The binder covers a largely helical, positively charged surface of osmotically inducible protein OsmC from the Asgard group, where lysines and arginines surround a few aromatic side chains. All structures and outcomes here are computed rather than measured, so any effect on binding is a prediction that may be mistaken.

Target sequence: MSDSQEEHKYDMISNWVKDKIVTIEIEGRHNIQVATPPDFWSESPKDILSPEELFVASALSCYGVSLHGVAKRFHAEFKDFHLSASGTLKQGEYGWEFAQITIKAKIVVETKKDQKRMVKAAERAHRYCLVANSMKCPIHLDYEVVIG

Starting design, a 76-residue minibinder: SNATAEERFELQEYYRAIAGLQEDRVAARRKYRQARRDGDPEAEADHREDEEDTEYILRLLRRELRALQQKIAAKQ

Folding the sequences together gives this model.
């Protein structure tokens, strides 16, 4: 059996718009614009995401969808969850790089049984997030599961 | 194999979930034994309940995994 044969491809293109702004275009999706952030371009448009924000958003969203999936698999019921993230840049020898991303999660459950199950789910969602696992910088999780 | 891409993904999810919960069950049993040695009955009961619930979830997942495997096998 050859389990190394399965691959999934995610194709996209980018075009220059003007200044420090490019597109990201994926067939079947709305195009988006991406710009150098205000930290590195004082005239950066306020309403356009940066590559840095997309990087952090990819880790955050991967955790969120993974959390839902693992919770379902673990037969863990939750009422709601709320997620946030921050990414920290540092100056390295040859330029800026991410030092870390921290994901914060607040998970609301009905029962103590589901609280224990959701603790397991929260930790496994972190361990199994393919996007985060593909990043060179550490991804930290800070979570709580509350009965409410 | 006869499995679709979605079925292969689901199989992987089950294998990972079962492996992770087996680790959790072993850890809960170890914590139960430690609480018993420490003379801490509240922690002892808590870890016993955790181990029992984790075993229950594992039984559910193994049954669900077997059902998926049988569905795949029935495809010729």
């Amino acid at each position: 059996m050859s389990d190394s044969q399965e691959e999934h491809k995610y194709d996209m293109i980018s075009n220059w718009v003007k200044d420090k702004i490019v597109t990201i275009e994926i067939e079947g999706r709305h195009n988006i614009q991406v710009a150098t952030p205000p930290d590195f371009w004082s005239e950066s448009p306020k309403d356009i995401l940066s590559p840095e924000e997309l990087f952090v958003a990819s880790a955050l969203s991967c955790y969120g969808v993974s959390l839902h999936g693992v919770a379902k698999r673990f037969h863990a019921e939750f009422k709601d969850f709320h997620l946030s993230a921050s990414g920290t840049l540092k100056q390295g020898e040859y330029g800026w790089e991410f030092a870390q991303i921290t994901i914060k999660a607040k998970i609301v459950v009905e029962t103590k049984k589901d609280q224990k199950r959701m603790v397991k789910a929260a930790e496994r969602a972190h361990r199994y997030c393919l996007v985060a696992n593909s990043m060179k910088c550490p991804i930290h999780l800070d979570y709580e599961v509350v009965i409410g | 194999s006869n499995a679709t891409a979605e079925e292969r993904f689901e199989l992987q999810e089950y294998y990972r979930a079962i492996a992770g919960l087996q680790e959790d069950r072993v850890a809960a049993r170890r914590k139960y034994r430690q609480a018993r040695r420490d003379g801490d009955p509240e922690a002892e009961a808590d870890h016993r309940e955790d181990e029992e619930d984790t075993e229950y979830i594992l039984r559910l997942l193994r049954r669900e995994l077997r059902a998926l495997q049988q569905k795949i096998a029935a495809k010729q």

One helical stretch of the target presents R73 and F74, with H75 in the adjoining loop. Another presents K116, R117, K120, R124, R127 and Y128. The binder meets them with two helices and serves as the initial working design, against which candidates are compared.

The first candidate combines Y14->R and L60->P. In helix 1, Y14 lies against target R73 and hydrogen-bonds to it, while L60 in helix 2 rests on target H75. Predicted binding is greatly reduced, and no reliable placement emerges. Arginine may be repelled by R73 and proline may disrupt the helix, but their effects cannot be separated.

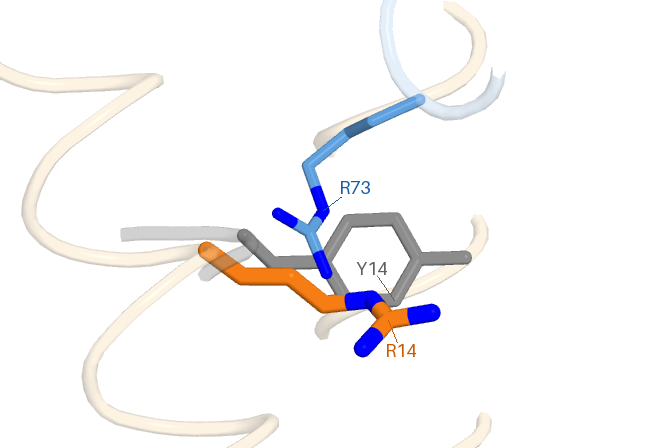
Y14->R near target R73, with the old side chain in gray, the new one in orange and target residues in blue. Here and below, any dashes link polar atoms that lie close in one sampled model; the description keeps to bonds found in a majority of the models.

Next come R8->H and I57->K. R8 in helix 1 forms a salt bridge with the target's loop residue E6, and I57 in helix 2 sits against target F74 and R117. The pair ranks far lower, with no trustworthy binding arrangement. Histidine could lose the salt bridge, and lysine would bring positive charge to a greasy contact beside an arginine.

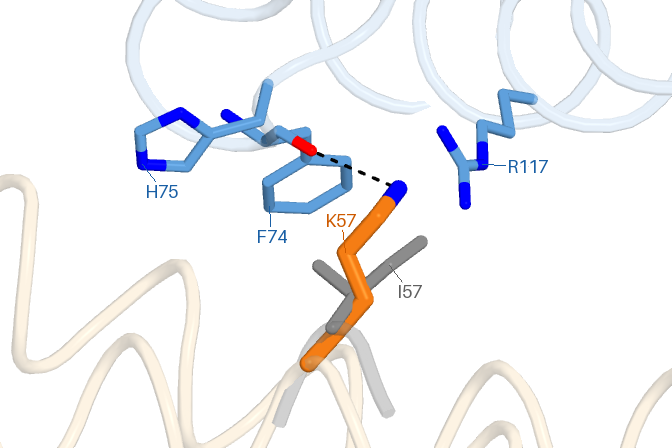
I57->K with target F74, H75 and R117.

T54->I changes a helix 2 residue that leans on target K120. Predicted binding is improved, and this becomes the working design. Isoleucine keeps the contact, and binder E10 gains a salt bridge with target R73 elsewhere. A nonpolar side chain probably suits the hydrocarbon stem of K120 better, and isoleucine also favors a helix more than threonine does.

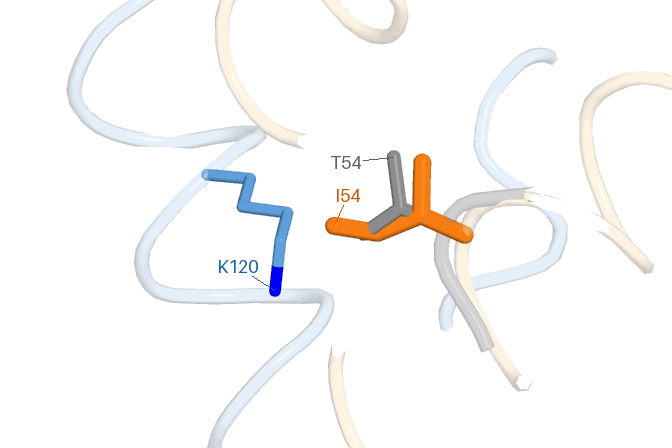
T54->I beside target K120.

R16 in helix 1 lies against target Y128 and shares a backbone hydrogen bond with it. With R16->M, predicted binding is essentially unchanged, and the replacement is not kept. Methionine still covers Y128 without the hydrogen bond, suggesting that a long side chain matters more here than charge.

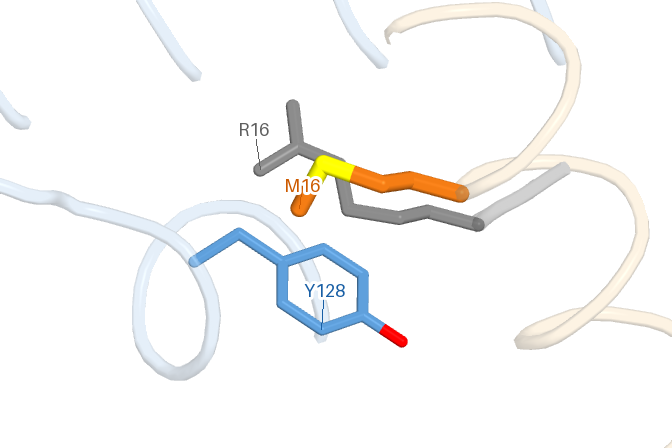
R16->M beside target Y128.

D24->Y replaces a helix 1 acid that touches target K120 and pairs with R124. The candidate comes out far behind in the prediction. The binder adopts a different pose, with Y24 against target R73. Trading a small acid for a bulky neutral ring likely spoils the fit between the two basic residues.

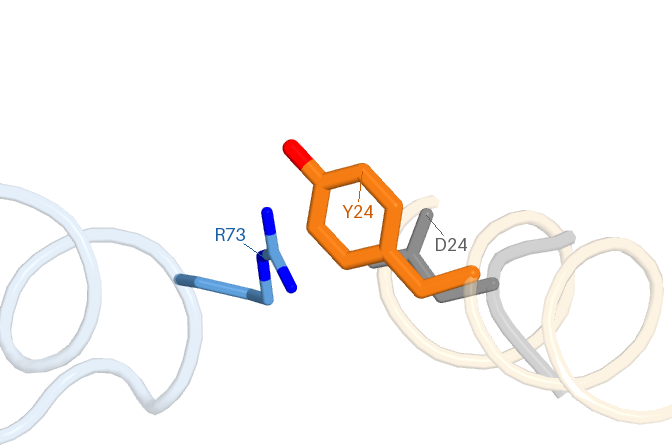
D24->Y with target R73, the two binders superimposed.

Toward the end of helix 2, E64 hydrogen-bonds to target H75. E64->T is expected to hurt binding. Threonine, probably too short to reach, makes no lasting contact, and the hydrogen bonds from binder Y14 to R73 and from binder R16 to Y128 also disappear.

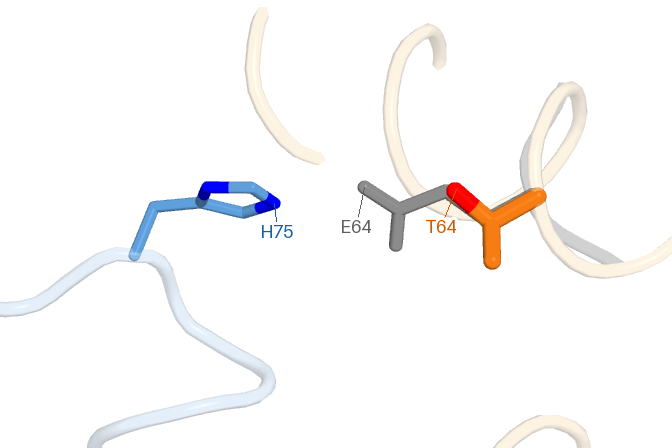
E64->T near target H75.

R16->G removes the side chain that covers target Y128. This candidate ranks lower. Glycine only grazes the ring, and its flexibility may also weaken helix 1. Together with the methionine result, this points to the value of side-chain contact with Y128.

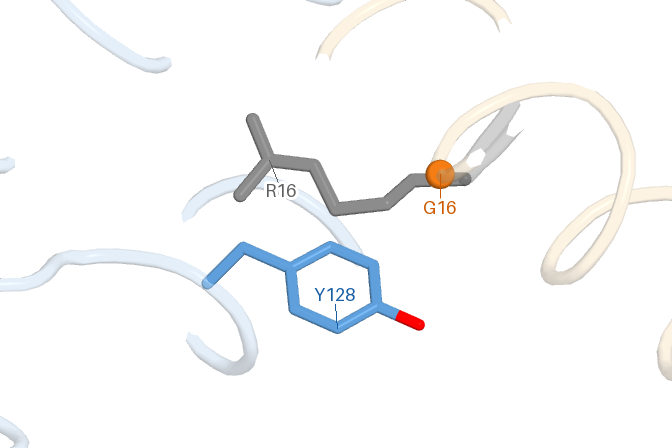
R16->G beside target Y128.

E10->D shortens the helix 1 acid that pairs with target R73. The prediction is about level, so glutamate stays. Aspartate forms the same salt bridge, presumably because the flexible arginine can meet either length.

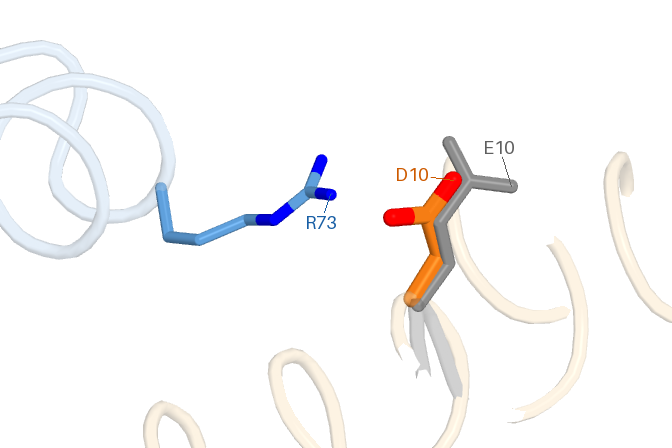
E10->D beside target R73.

Another candidate joins D24->Y, at the contact with target K120 and R124, to I57->V, at the contact with F74 and R117. It underperforms badly in silico. In a changed pose, Y24 again lies on R73, while V57 touches F74, R117 and K120. The tyrosine alone already causes a large predicted loss, so little can be concluded about valine.

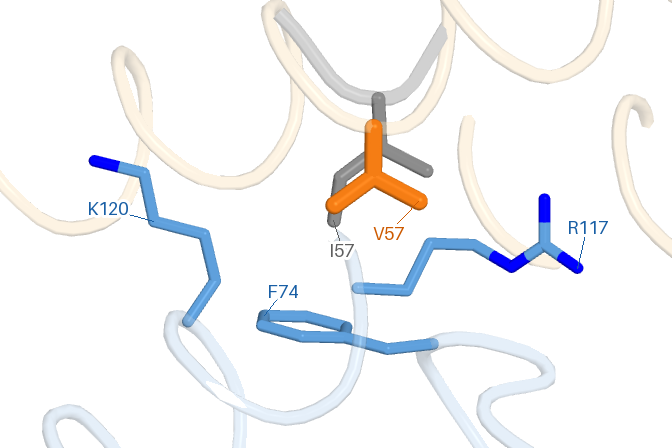
I57->V with target F74, R117 and K120, the two binders superimposed.

I57->T and L60->F alter neighboring turns of helix 2, where I57 meets target F74 and R117 and L60 meets H75. Predicted binding is sharply reduced. T57 retains F74 but loses R117, and F60 hardly reaches H75. A smaller, polar side chain and a larger, rigid one may each fit less well, though neither is tested alone.

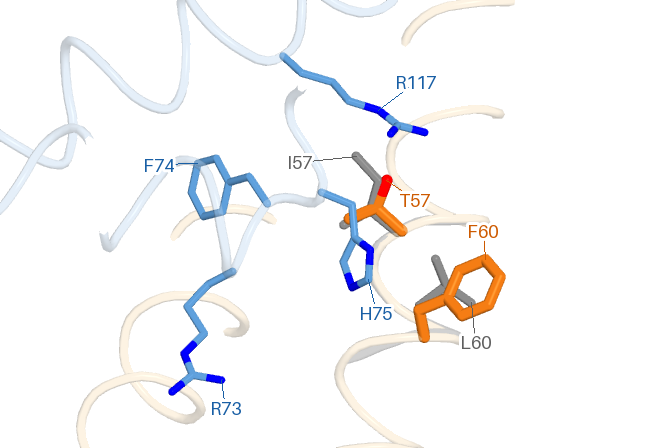
I57->T and L60->F with target R73, F74, H75 and R117.

D53 in helix 2 forms a salt bridge with target R117, and D53->E lengthens it while keeping the charge. The candidate ranks far lower, and the binder cannot be placed with confidence. No dependable contacts are available to explain this, but the site may require aspartate's exact reach.

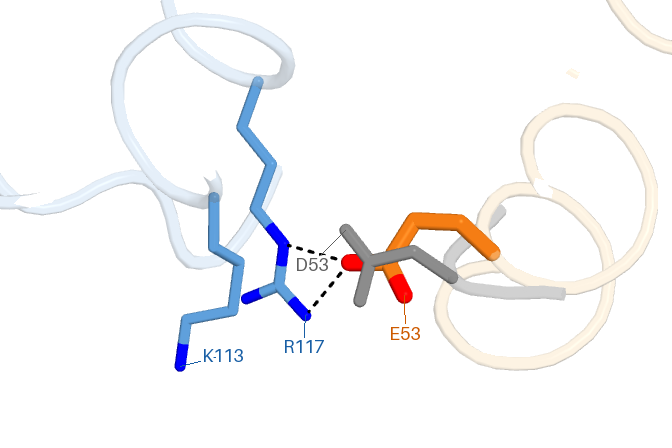
D53->E near target K113 and R117.

E10->Q and G20->A both fall in helix 1, where E10 pairs with target R73 and G20 makes a backbone hydrogen bond with R124. The candidate outperforms the working design in silico and takes its place, carrying T54->I along. A20 keeps the hydrogen bond and adds side-chain contact with R124. Q10 only brushes R73, and binder D46 loses a backbone hydrogen bond with K116. Alanine plausibly fills a small gap and steadies the helix, but the gain belongs to the pair.

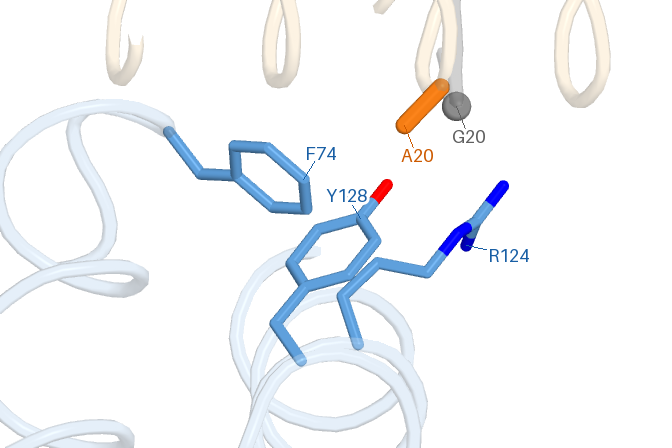
G20->A with target F74, R124 and Y128.

In this working design, E13 of helix 1 lies along target R73 and forms a salt bridge with it. E13->R is expected to hurt binding severely. The binder takes up another pose, with R13 against target H75 and paired with E77. Reversing the charge probably turns attraction to R73 into repulsion, and the new salt bridge does not compensate.

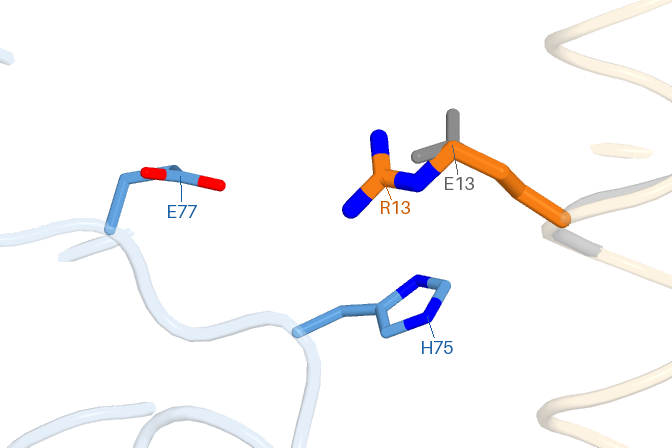
E13->R with target H75 and E77, the two binders superimposed.

D46->S and E64->T change widely separated sites on helix 2, the salt bridge to target K116 and the hydrogen bond to H75. The pair comes out well behind in the prediction, by a large margin. S46 keeps only a hydrogen bond to K116, T64 has no stable partner, and binder Y14 again loses its hydrogen bond to R73. E64->T ranks lower by itself on an earlier working design, and losing the charge at 46 may add to the cost.

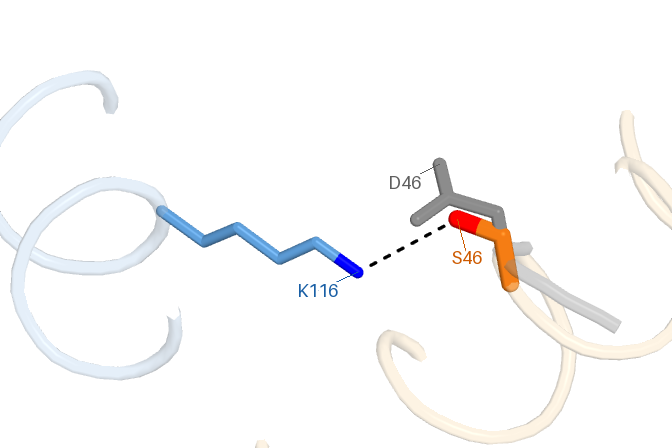
D46->S beside target K116.

D53->G strips away the side chain that pairs with target R117. Predicted binding drops steeply. Glycine makes only a glancing contact with K120, and the pose shifts. Binder D46 and D50 lose their salt bridges to K116 and K120, and D24 loses touch with K120. The aspartate at 53 appears to hold neighboring contacts in register, although glycine may also loosen the helix.

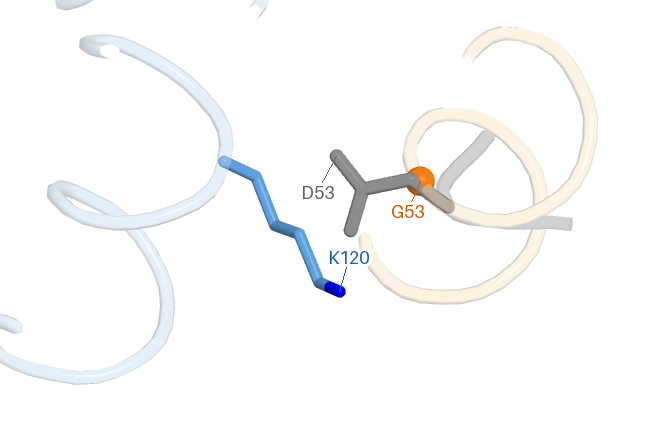
D53->G near target K120, the two binders superimposed.

E23->D shortens the helix 1 acid that bridges target R124 and R127, and D53->I removes the acid facing R117. Together they rank far lower and yield no credible pose. The other replacements at 53 suggest that losing this aspartate could be enough, leaving the effect of E23->D uncertain.

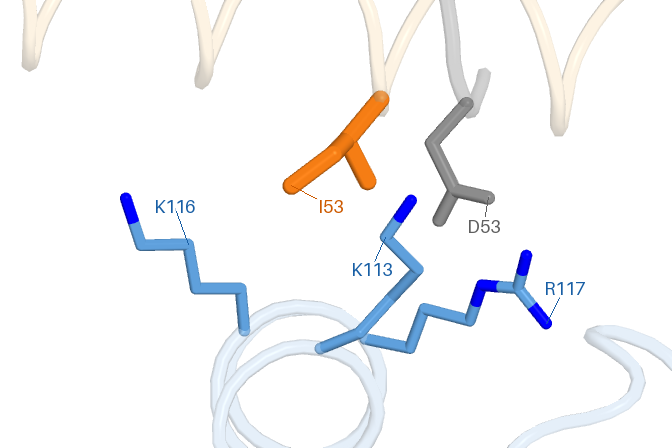
D53->I near target K113, K116 and R117.

R16->Y and L61->F put aromatic rings where R16 meets target Y128 and where L61, in helix 2, meets R73. The candidate underperforms heavily in silico, and its position on the target is unresolved. Either ring might be too bulky or rigid for a site occupied by a more pliable side chain.

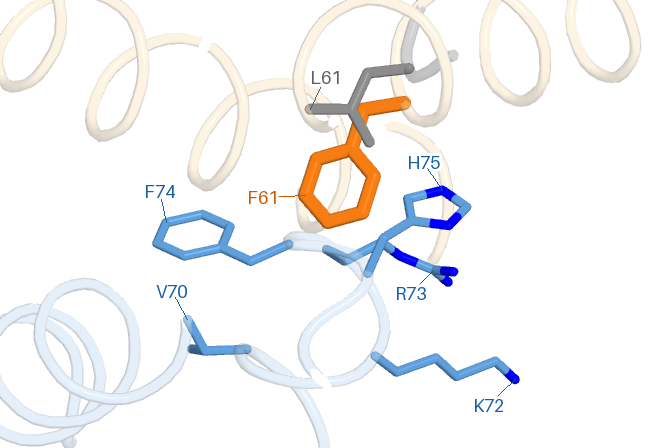
L61->F with target V70, K72, R73, F74 and H75, the candidate superimposed on the working design.

Y56->L changes a helix 2 residue that only skims target R117. Predicted binding is much the same, and tyrosine is retained. Leucine makes equally little contact, consistent with a position at the edge of the interface.

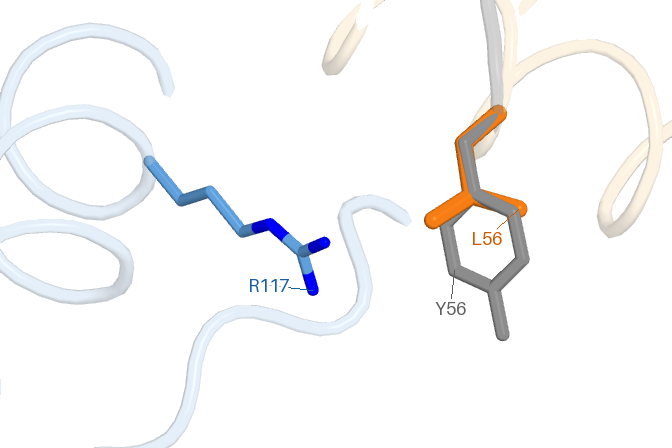
Y56->L near target R117.

R16->M, at the contact with target Y128, is now combined with R63->I, at a helix 2 position with no regular target partner. The candidate ranks about level and is not adopted. M16 still lies on Y128 and I63 remains unengaged, so neither positive charge seems important.

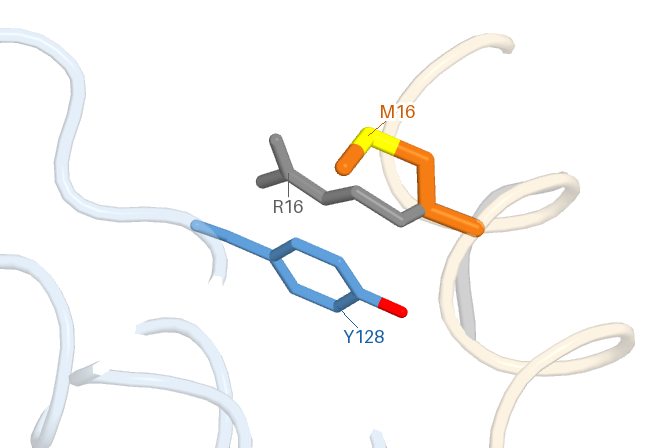
R16->M beside target Y128.

The best design overall carries T54->I, E10->Q and G20->A. It ranks far higher than the starting design, and its interface is predicted with confidence.

Final design: SNATAEERFQLQEYYRAIAALQEDRVAARRKYRQARRDGDPEAEADHREDEEDIEYILRLLRRELRALQQKIAAKQ

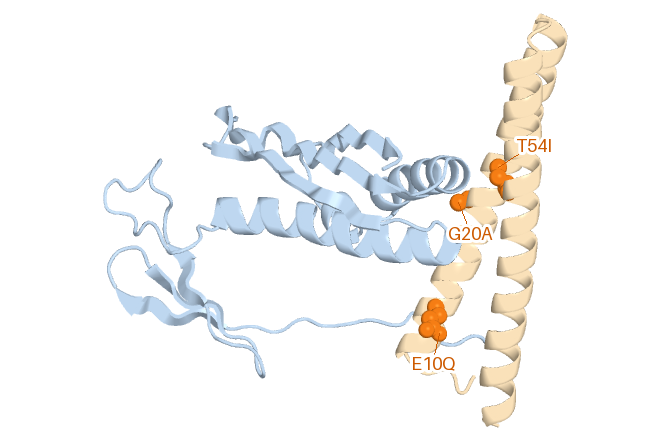
The final complex, with the target in pale blue, the binder in pale orange and the side chains that differ from the start as orange spheres.

The predictions favor a binder that meets this target's positive charges with well-placed acids. The strongest evidence is for binder D53 facing R117, D24 facing R124 and E13 facing R73, with E64 also valuable for its reach to H75. E23, D46 and D50 complete the network with R124, R127, K116 and K120, though none is tested alone. The acid at position 10 is dispensable, at least alongside A20.

Between the charges, the predictions favor nonpolar contact: isoleucine at binder position 54 against K120, small alanine at 20 against R124, and a long side chain such as arginine or methionine at 16 against Y128. The best design also retains A17, L21 and I57 around target F74, L60 on H75, Y14 and L61 on R73, and R8 paired with E6. Positions 56 and 63 appear more forgiving.

The changes to avoid, as modelled, are positive charge facing R73, tyrosine at 24, glycine at 16, threonine at 64, and replacing D53, even with glutamate. Proline, added charge or larger rings in the nonpolar patch of helix 2 also warrant caution, although that evidence comes only from paired replacements.